# Designing an antibody against the DsbD N-terminal domain

The target is a thiol:disulfide interchange protein DsbD N-terminal domain-containing protein from an Alphaproteobacteria bacterium.

Target sequence: MRLILLCLLLWSPPTLAASESSAWQRHEAVSARLITTATTIAVELKLADGWHTYWREPGASGIAPEFTYTTSPNIEIGAVVYPPPIFVDDGSGGYYGYEGGVIFQSPLHRLNAGAGHIGLSLFIGVCRDLCVPVQFDWQVDISAITR

Starting antibody Fv, numbered sequentially along each chain: VH: QVQLQQSDAELVKPGASVKISCKASGYTFTDEYMHWAKQKPEQGLEWIGYIDPENGETKYNEKFKGKATLTADKSSSTAYMQLNSLTSEDSAVYFCKRLAFDHWGQGTTLTVSS VL: DIQMTQSPASLSVSVGETVTITCRASENIRLFFAWYQQKQGKSPQLLVYAAKKLADGVPSRFSGSGSGTQYSLKINSLQSEDFGSYYCQHYPNGVETFGGGTRLEIK

A model of the two together, with the target as the first chain:
């Protein structure tokens, strides 16, 4: 009991890094939310059954995602990290993309401890028997680091 | 298989309201938006708006704001369009449709006659 | 709002001929474009989506083409069942716009 109590008192589990998520924005074939941590900004997509979206290099007939960031001067956003896509042979040249769920993640770099702001516009094509354009827009305040 | 079954043709007087139904089957009703369109004889199609049956969220063509009201009943898998303050300009065939799989209802003819 | 201008409004042709129907958008609409066929008294049926992809079950004599603001539907070797009305459609994020239609009649 004394050694077990001492180990429990001396070791706290690491606090998970704070993350903030936006509400889900729902469109006909896809929902999206923004997830931010101290070092990342990510878009989580949830595609309706049978719908797909596209990779950075989607193929001849696909539509690459278009990410547009606007940031306060003390914030930099790194390149989007695209998960490995699937290839689907659809009889018309095929495409590289995603079904079900996908997370597009970018590094978030703070240049100082001050408060900041991130605006993100994401434009994607989502397809099944038709293709539809979907635009998501987020505005996120980043709190100053305080002691 | 997907089916969109609309209510029967309506003959109504000017100034009245009408409610057109669209019963969906063959898919999960709440997974897809329901769209509505108007077609007058020998004229093109006009988009009226959509409803998200999951949460009741709607979007309207500006031309139809105040004219059309879209609703959905999850328990019966039925979408509805109410048209208010009817005039002869509202006489048309009205369609419900899905975007996916390109399914249209059979159309509901509305005749507004004094 | 995006305007869709479809031409011609009507066309009288014989079985076996090749026809082309056009749609012009008031601004660039990318791939968010479709063609529909409508028979008298019926609902429209999808022919082509994403400007050039044939819907399931559509004969290969139909083809779509175009980009930007200008799109075409071509019917090679017209068949008797191809007579009817044709509509183009643009569907941006939740807003749909239709062309005025083309009536294709037997000469």
């Amino acid at each position: 009991m004394r050694l077990i109590l001492l180990c429990l008192l001396l070791w706290s589990p690491p606090t998970l890094a704070a993350s903030e998520s936006s509400a889900w924005q729902r469109h006909e074939a896809v929902s999206a939310r923004l997830i931010t941590t101290a070092t990342t900004i990510a878009v989580e997509l949830k595609l309706a059954d049978g719908w797909h979206t596209y990779w950075r290099e989607p193929g001849a007939s696909g539509i690459a995602p278009e990410f547009t960031y606007t940031t306060s001067p003390n914030i930099e956003i790194g390149a989007v990290v695209y998960p490995p896509p699937i290839f689907v042979d659809d009889g018309s040249g095929g495409y590289y993309g995603y079904e079900g769920g996908v997370i597009f993640q970018s590094p978030l770099h703070r240049l100082n401890a001050g408060a900041g702001h991130i605006g993100l516009s994401l434009f994607i094509g989502v397809c099944r028997d038709l293709c539809v354009p979907v635009q998501f827009d987020w505005q996120v305040d980043i709190s100053a680091i305080t002691r | 298989q997907v089916q969109l079954q609309q209510s029967d043709a309506e003959l109504v007087k000017p100034g009245a309201s009408v409610k057109i139904s669209c019963k969906a089957s063959g898919y999960t009703f709440t997974d897809e938006y329901m769209h509505w369109a108007k077609q007058k004889p020998e004229q093109g199609l006009e988009w009226i708006g959509y409803i998200d049956p999951e949460n009741g969220e709607t979007k309207y063509n500006e031309k139809f704001k105040g004219k059309a009201t879209l609703t959905a009943d999850k328990s019966s898998s039925t979408a509805y369009m109410q048209l208010n303050s009817l005039t002869s300009e509202d006489s048309a065939v009205y369609f419900c449709k899905r975007l996916a799989f390109d399914h249209w209802g059979q159309g509901t003819t509305l005749t507004v006659s004094s | 709002d995006i305007q869709m201008t479809q031409s011609p409004a009507s066309l009288s042709v014989s079985v076996g001929e090749t026809v082309t129907i056009t749609c012009r958008a008031s601004e660039n609409i990318r791939l968010f474009f479709a063609w529909y066929q409508q028979k008298q008294g019926k609902s429209p049926q999808l022919l082509v989506y994403a400007a050039k992809k044939l819907a399931d079950g559509v004969p290969s004599r139909f083809s779509g083409s175009g980009s930007g603001t200008q799109y075409s539907l071509k019917i090679n070797s017209l068949q008797s069942e191809d007579f009817g009305s044709y509509y183009c459609q643009h569907y941006p994020n939740g807003v749909e716009t239709f062309g005025g239609g083309t009536r294709l009649e037997i000469k």

Every structure and binding outcome here is a prediction, with no experimental measurement behind it.

## Heavy A100D

Heavy Ala100 sits in CDR-H3. The starting design, our first baseline, has no reliable pose, so its contacts are unknown. If we introduce A100D, does binding go down?

Prediction: Yes, it drops. The added carboxylate does not settle the antibody into a pose.

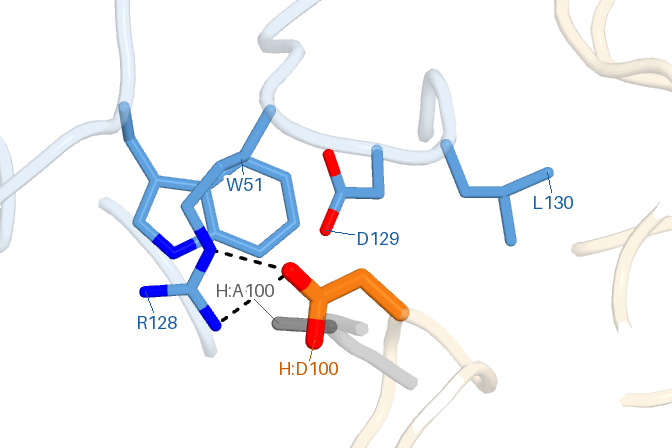
Heavy A100D near target Trp51 and Arg128 to Leu130, with old side chains gray, new ones orange and target residues blue. Here and below, any dashes link polar atoms that lie close in one sampled model; the description keeps to bonds found in a majority of the models.

## Light R30H, L31F and Y49D

Light Arg30 and Leu31 belong to CDR-L1 and Tyr49 to the framework, all without known partners. Where does this candidate stand against the baseline?

Prediction: Behind it. The pose remains uncertain, and no single swap can be blamed.

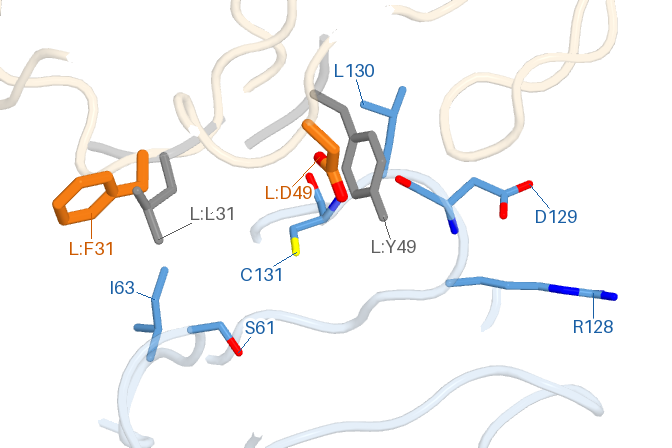
Light Y49D and L31F near target Ile63, Asp129 and Leu130.

## Heavy Y33K and light P92W

Suppose heavy Tyr33 in CDR-H1 becomes lysine and light Pro92 in CDR-L3 becomes tryptophan. Neither has established contacts. What happens to binding?

Prediction: It probably weakens. There is no dependable interface to explain why.

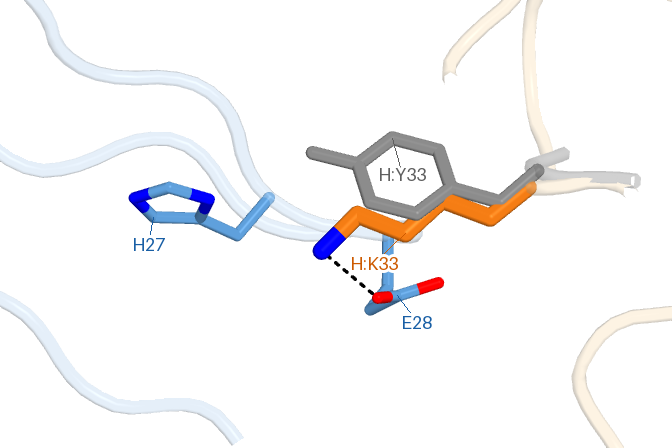
Heavy Y33K near target His27 and Glu28, with the old binder laid onto the new pose.

## Heavy L99Y and light F32Y

Tyrosines replace heavy Leu99 in CDR-H3 and light Phe32 in CDR-L1, whose partners are unresolved. Is that positive, negative or null for affinity?

Prediction: Negative, most likely. Both positions gain a polar hydroxyl, but no clear binding mode emerges.

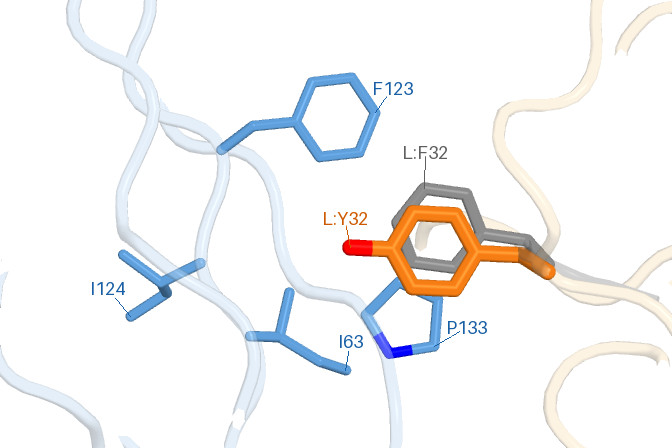
Light F32Y near target Ile63, Phe123 and Pro133, with the old binder laid onto the new pose.

## Heavy T30N, D52K and L99I

These swaps span all three heavy CDRs, at positions with no known contacts. Does binding go down?

Prediction: Yes, it falls. With docking still uncertain, the charge reversal at heavy 52 cannot be judged apart from the milder swaps.

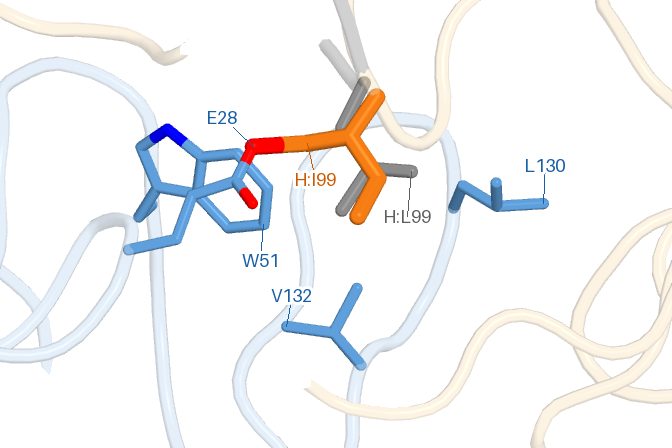
Heavy L99I near target Glu28, Trp51, Leu130 and Val132.

## Heavy Y33K and light Y91K

Lysines replace heavy Tyr33 and CDR-L3's light Tyr91, neither yet placed against the target. How does this candidate compare with the baseline?

Prediction: It trails. Trading both rings for flexible, charged side chains leaves the pose unresolved.

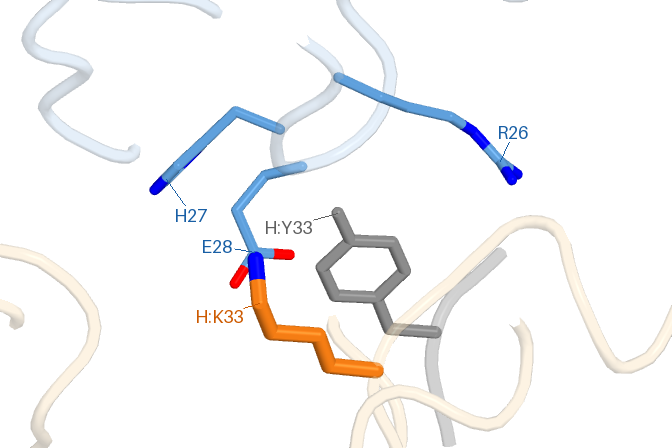
Heavy Y33K near target Arg26, His27 and Glu28.

## Heavy E32W and E54Y, light N93Q

Suppose aromatics replace heavy Glu32 in CDR-H1 and Glu54 in CDR-H2, while light Asn93 in CDR-L3 lengthens to glutamine. Their contacts are unknown. What happens?

Prediction: Binding probably weakens, again without a trustworthy pose to interpret.

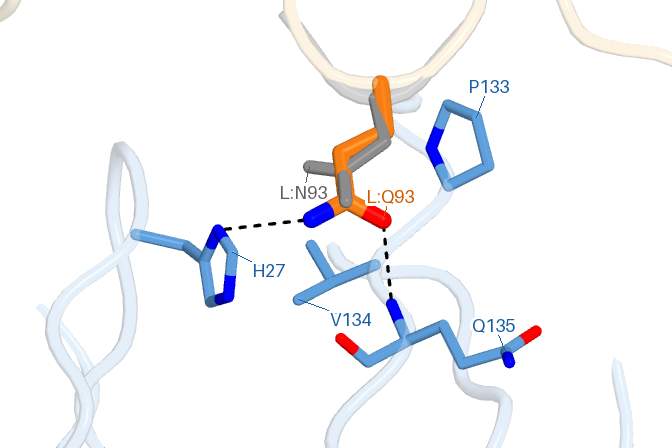
Light N93Q near target His27 and Pro133 to Gln135.

## Light Y91F

This swap removes only the hydroxyl from light Tyr91, which has no defined partner. Is it positive, negative or null for affinity?

Prediction: Positive, most likely. A credible pose appears, with light Phe91 against target Leu130 and Val132. This greasy patch probably prefers a plain ring to a polar group, consistent with the earlier lysine candidate. Y91F joins the baseline.

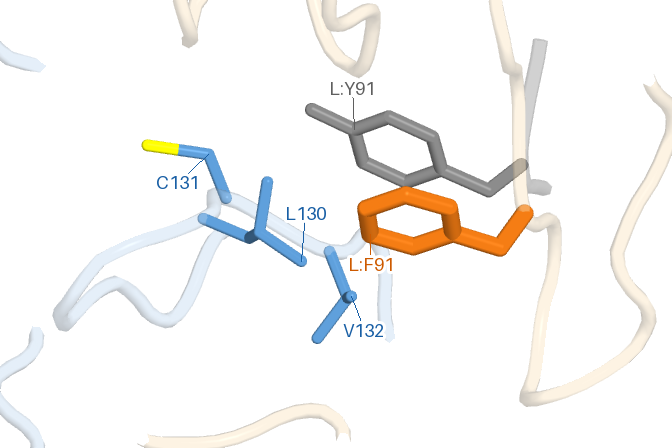
Light Y91F beside target Leu130, Cys131 and Val132.

## Light Y49K

Light Tyr49 now rests against target Asp129 and Leu130. If we introduce Y49K, does binding go down?

Prediction: No, it holds about steady. The lysine touches Leu130 but forms no salt bridge with Asp129. Heavy Glu32 gains a hydrogen bond to target Trp51 and heavy Ala100 a backbone one to Leu130, while heavy Leu99 leaves Leu130. These shifts may cancel, and the baseline stays.

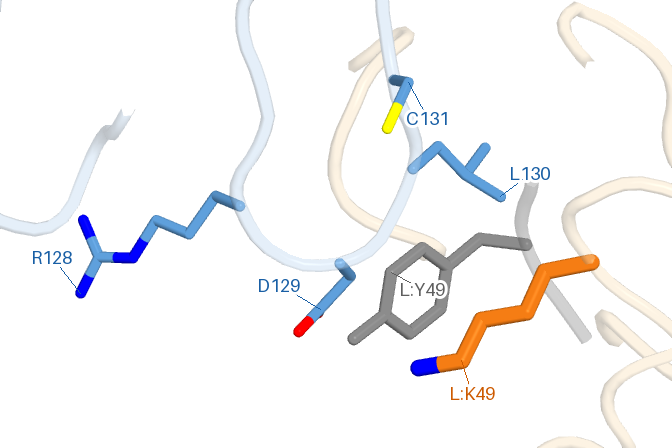
Light Y49K beside target Asp129 and Leu130.

## Heavy A100D and light Y49K

Heavy Ala100 only grazes target Arg128 and Asp129, while light Tyr49 lies against Asp129 and Leu130. Where does a candidate with both swaps stand?

Prediction: Far ahead of the baseline. Heavy Asp100 forms a salt bridge with target Arg128, hydrogen-bonds to the backbone of Asp129 and Leu130, and contacts Trp51. Light Lys49 now pairs with Asp129, perhaps easing that residue's repulsion of the nearby Asp100.

Y49K alone changed little, and A100D alone hurt the starting design, so the aspartate seems to need support from light Lys49, Phe91 or both. Both swaps carry forward.

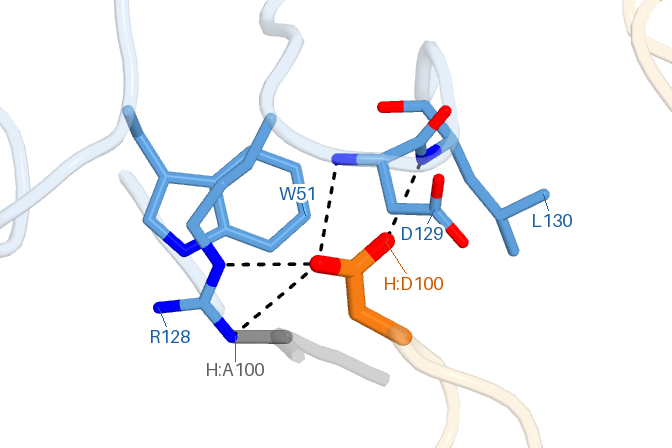
Heavy A100D beside target Trp51, Arg128, Asp129 and Leu130.

## Heavy E32D and F101P, light K52S

Heavy Glu32 pairs with target Arg128 but sits near the like-charged Glu28. Heavy Phe101 in CDR-H3 leans on Arg128 and Asp129, and light Lys52 in CDR-L2 has no steady contact. Suppose all three change. What happens to binding?

Prediction: It likely improves. The shorter heavy Asp32 keeps the salt bridge and escapes Glu28. Heavy Pro101 only brushes Arg128, but neighboring Asp100 gains a backbone hydrogen bond to it. Light Ser52 has no steady partner either. Less repulsion and a better-shaped loop could both contribute, though no swap is isolated. All three enter the baseline.

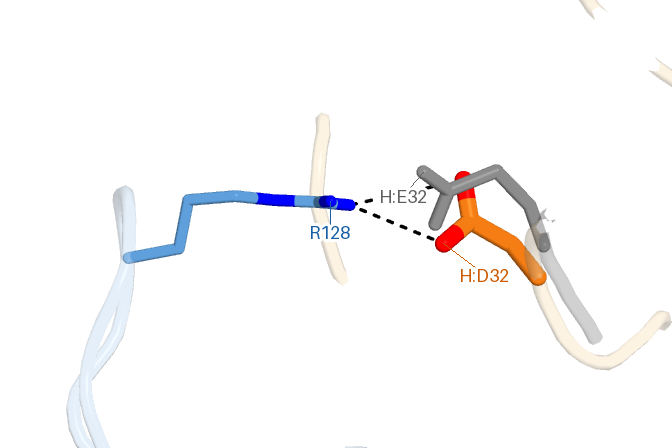
Heavy E32D beside target Arg128.

## Light F32W

Light Phe32 nestles among target Ile63, Phe123, Gly125, Cys131, Val132 and Pro133. Is tryptophan here positive, negative or null for affinity?

Prediction: Negative, most likely. It touches the same residues, so the contacts do not explain the loss. The larger ring may simply fit less comfortably. Phenylalanine stays.

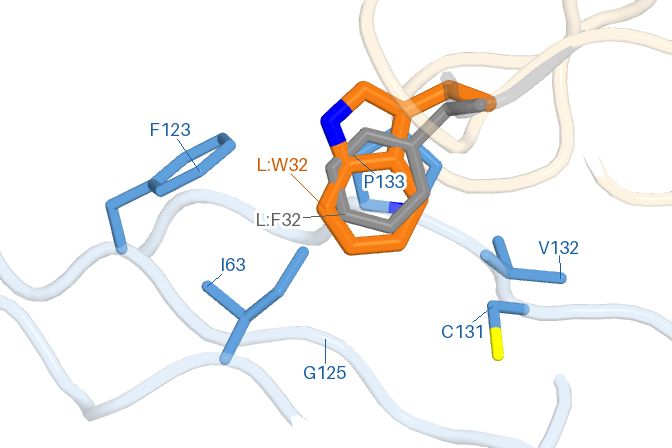
Light F32W among target Ile63, Phe123, Gly125 and Cys131 to Pro133.

## Heavy D100G

Heavy Asp100 engages target Trp51 and the loop from Arg128 to Leu130. If we introduce D100G, does binding go down?

Prediction: Yes, it drops sharply. Glycine merely skims Leu130, the position's salt bridge and hydrogen bonds vanish, and light Lys49 loses its bridge to target Asp129. The aspartate appears to organize this whole region, and it stays.

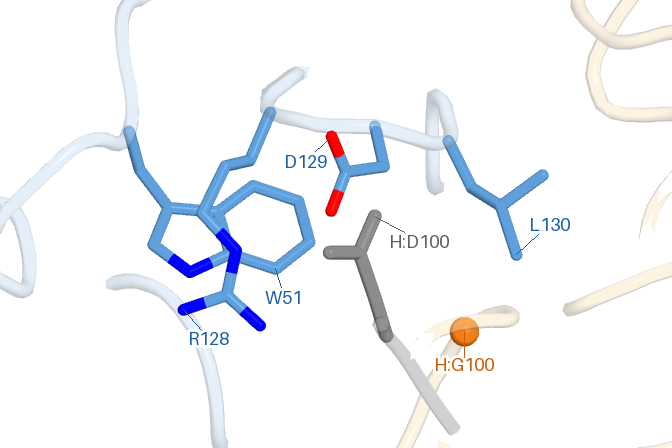
Heavy D100G beside target Trp51 and Arg128 to Leu130.

## Heavy N55S and light G94S

Heavy Asn55 in CDR-H2 lightly touches target Arg26, as light Gly94 in CDR-L3 does Val132. Where does the double-serine candidate stand?

Prediction: About level with the baseline. Heavy Ser55 remains marginal, while light Ser94 hydrogen-bonds to target Glu28. That bond may only repay the cost of displacing water. Neither swap is kept.

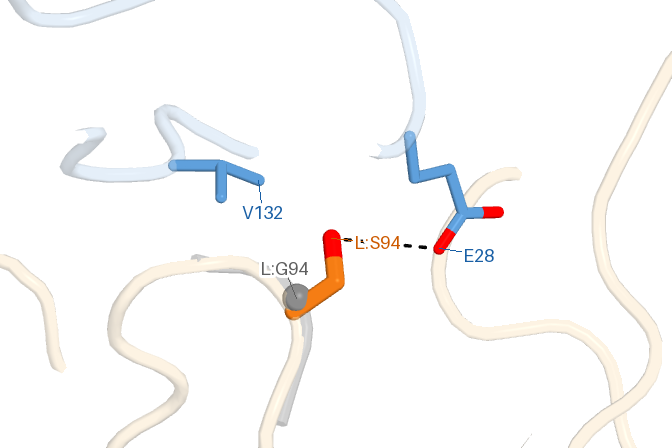
Light G94S near target Glu28 and Val132.

## Heavy P101L

Heavy Pro101 makes only glancing contact with target Arg128. Suppose it becomes leucine. What happens to binding?

Prediction: It probably weakens a great deal. Leucine reaches target Leu130, but heavy Asp100 loses its Trp51 contact and its backbone hydrogen bond to Arg128, and heavy His35 loses its bond to Glu28. That Arg128 backbone bond was also absent with phenylalanine here, suggesting that proline helps position Asp100. Proline stays.

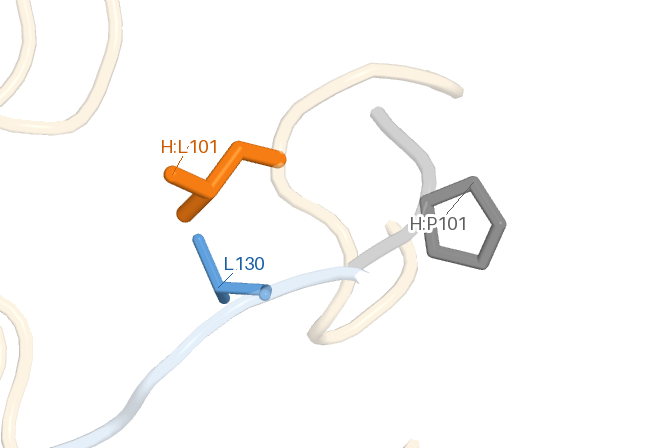
Heavy P101L beside target Leu130, with the old binder laid onto the new pose.

## Heavy D100L and light F91I

Heavy Asp100 grips the target's Arg128 loop, and light Phe91 covers Leu130, Val132 and Pro133. Are these aliphatic swaps positive, negative or null for affinity?

Prediction: Strongly negative, most likely, and the pose becomes unreliable. Leucine cannot replace the carboxylate's polar bonds, which fits the glycine result. Isoleucine's share of the loss is unknown. The baseline stands.

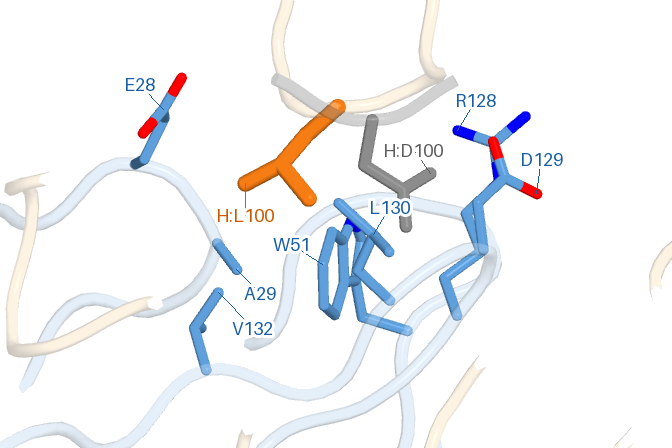
Heavy D100L near target Trp51 and Arg128 to Leu130.

## Heavy D32T and D52N, light R30D

Heavy Asp32 pairs with target Arg128, while heavy Asp52 has no steady partner. Light Arg30 pairs with target Glu66 and lies against Phe123. If we swap all three, does binding go down?

Prediction: Yes, steeply, and no dependable pose remains. Removing the charges behind those salt bridges and placing an acid near Glu66 are plausible causes, though their effects cannot be separated. None is kept.

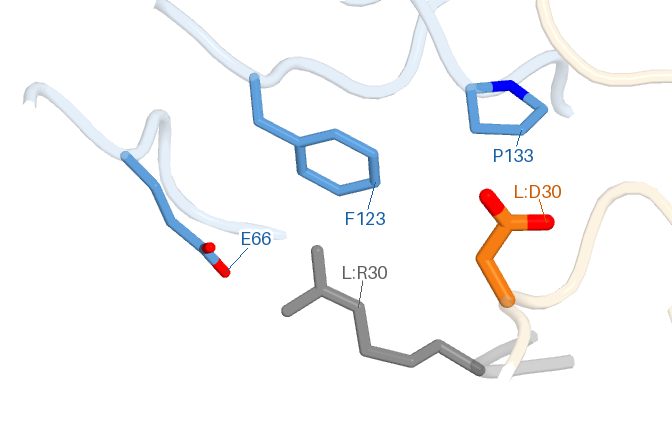
Light R30D near target Glu66 and Phe123, with the variant laid onto the earlier design's pose.

## The best design

The best design carries heavy E32D, A100D and F101P with light Y49K, K52S and Y91F. It has a confidently modelled interface and is predicted to bind far better than the start.

Its sequence: VH: QVQLQQSDAELVKPGASVKISCKASGYTFTDDYMHWAKQKPEQGLEWIGYIDPENGETKYNEKFKGKATLTADKSSSTAYMQLNSLTSEDSAVYFCKRLDPDHWGQGTTLTVSS VL: DIQMTQSPASLSVSVGETVTITCRASENIRLFFAWYQQKQGKSPQLLVKAASKLADGVPSRFSGSGSGTQYSLKINSLQSEDFGSYYCQHFPNGVETFGGGTRLEIK

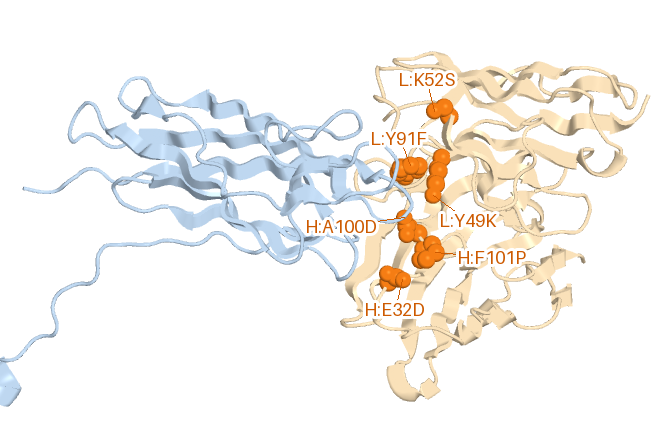
The whole final complex, with the target pale blue, the binder pale orange and side chains that differ from the start as orange spheres.

## What this target wants

The predictions favor an acidic anchor at the target's Arg128 to Leu130 loop. Heavy Asp100 binds both Arg128 and the loop backbone, heavy Asp32 also pairs with Arg128, and light Lys49 meets Asp129. Proline at heavy 101 seems to support this arrangement.

Beside that loop, they favor phenylalanines: light 91 over target Leu130, Val132 and Pro133, and light 32 against the patch around Ile63 and Phe123. Supporting contacts, not tested singly, include light Arg30 with target Glu66, heavy Glu57 with Arg26, heavy His35 with Glu28, and light Asn93 with the backbone of Pro133 and Gln135.

The models argue against removing the carboxylate at heavy 100, putting leucine at heavy 101, enlarging light 32 or placing a polar group at light 91. An extra contact alone does not ensure better predicted binding, especially if it disturbs the anchor.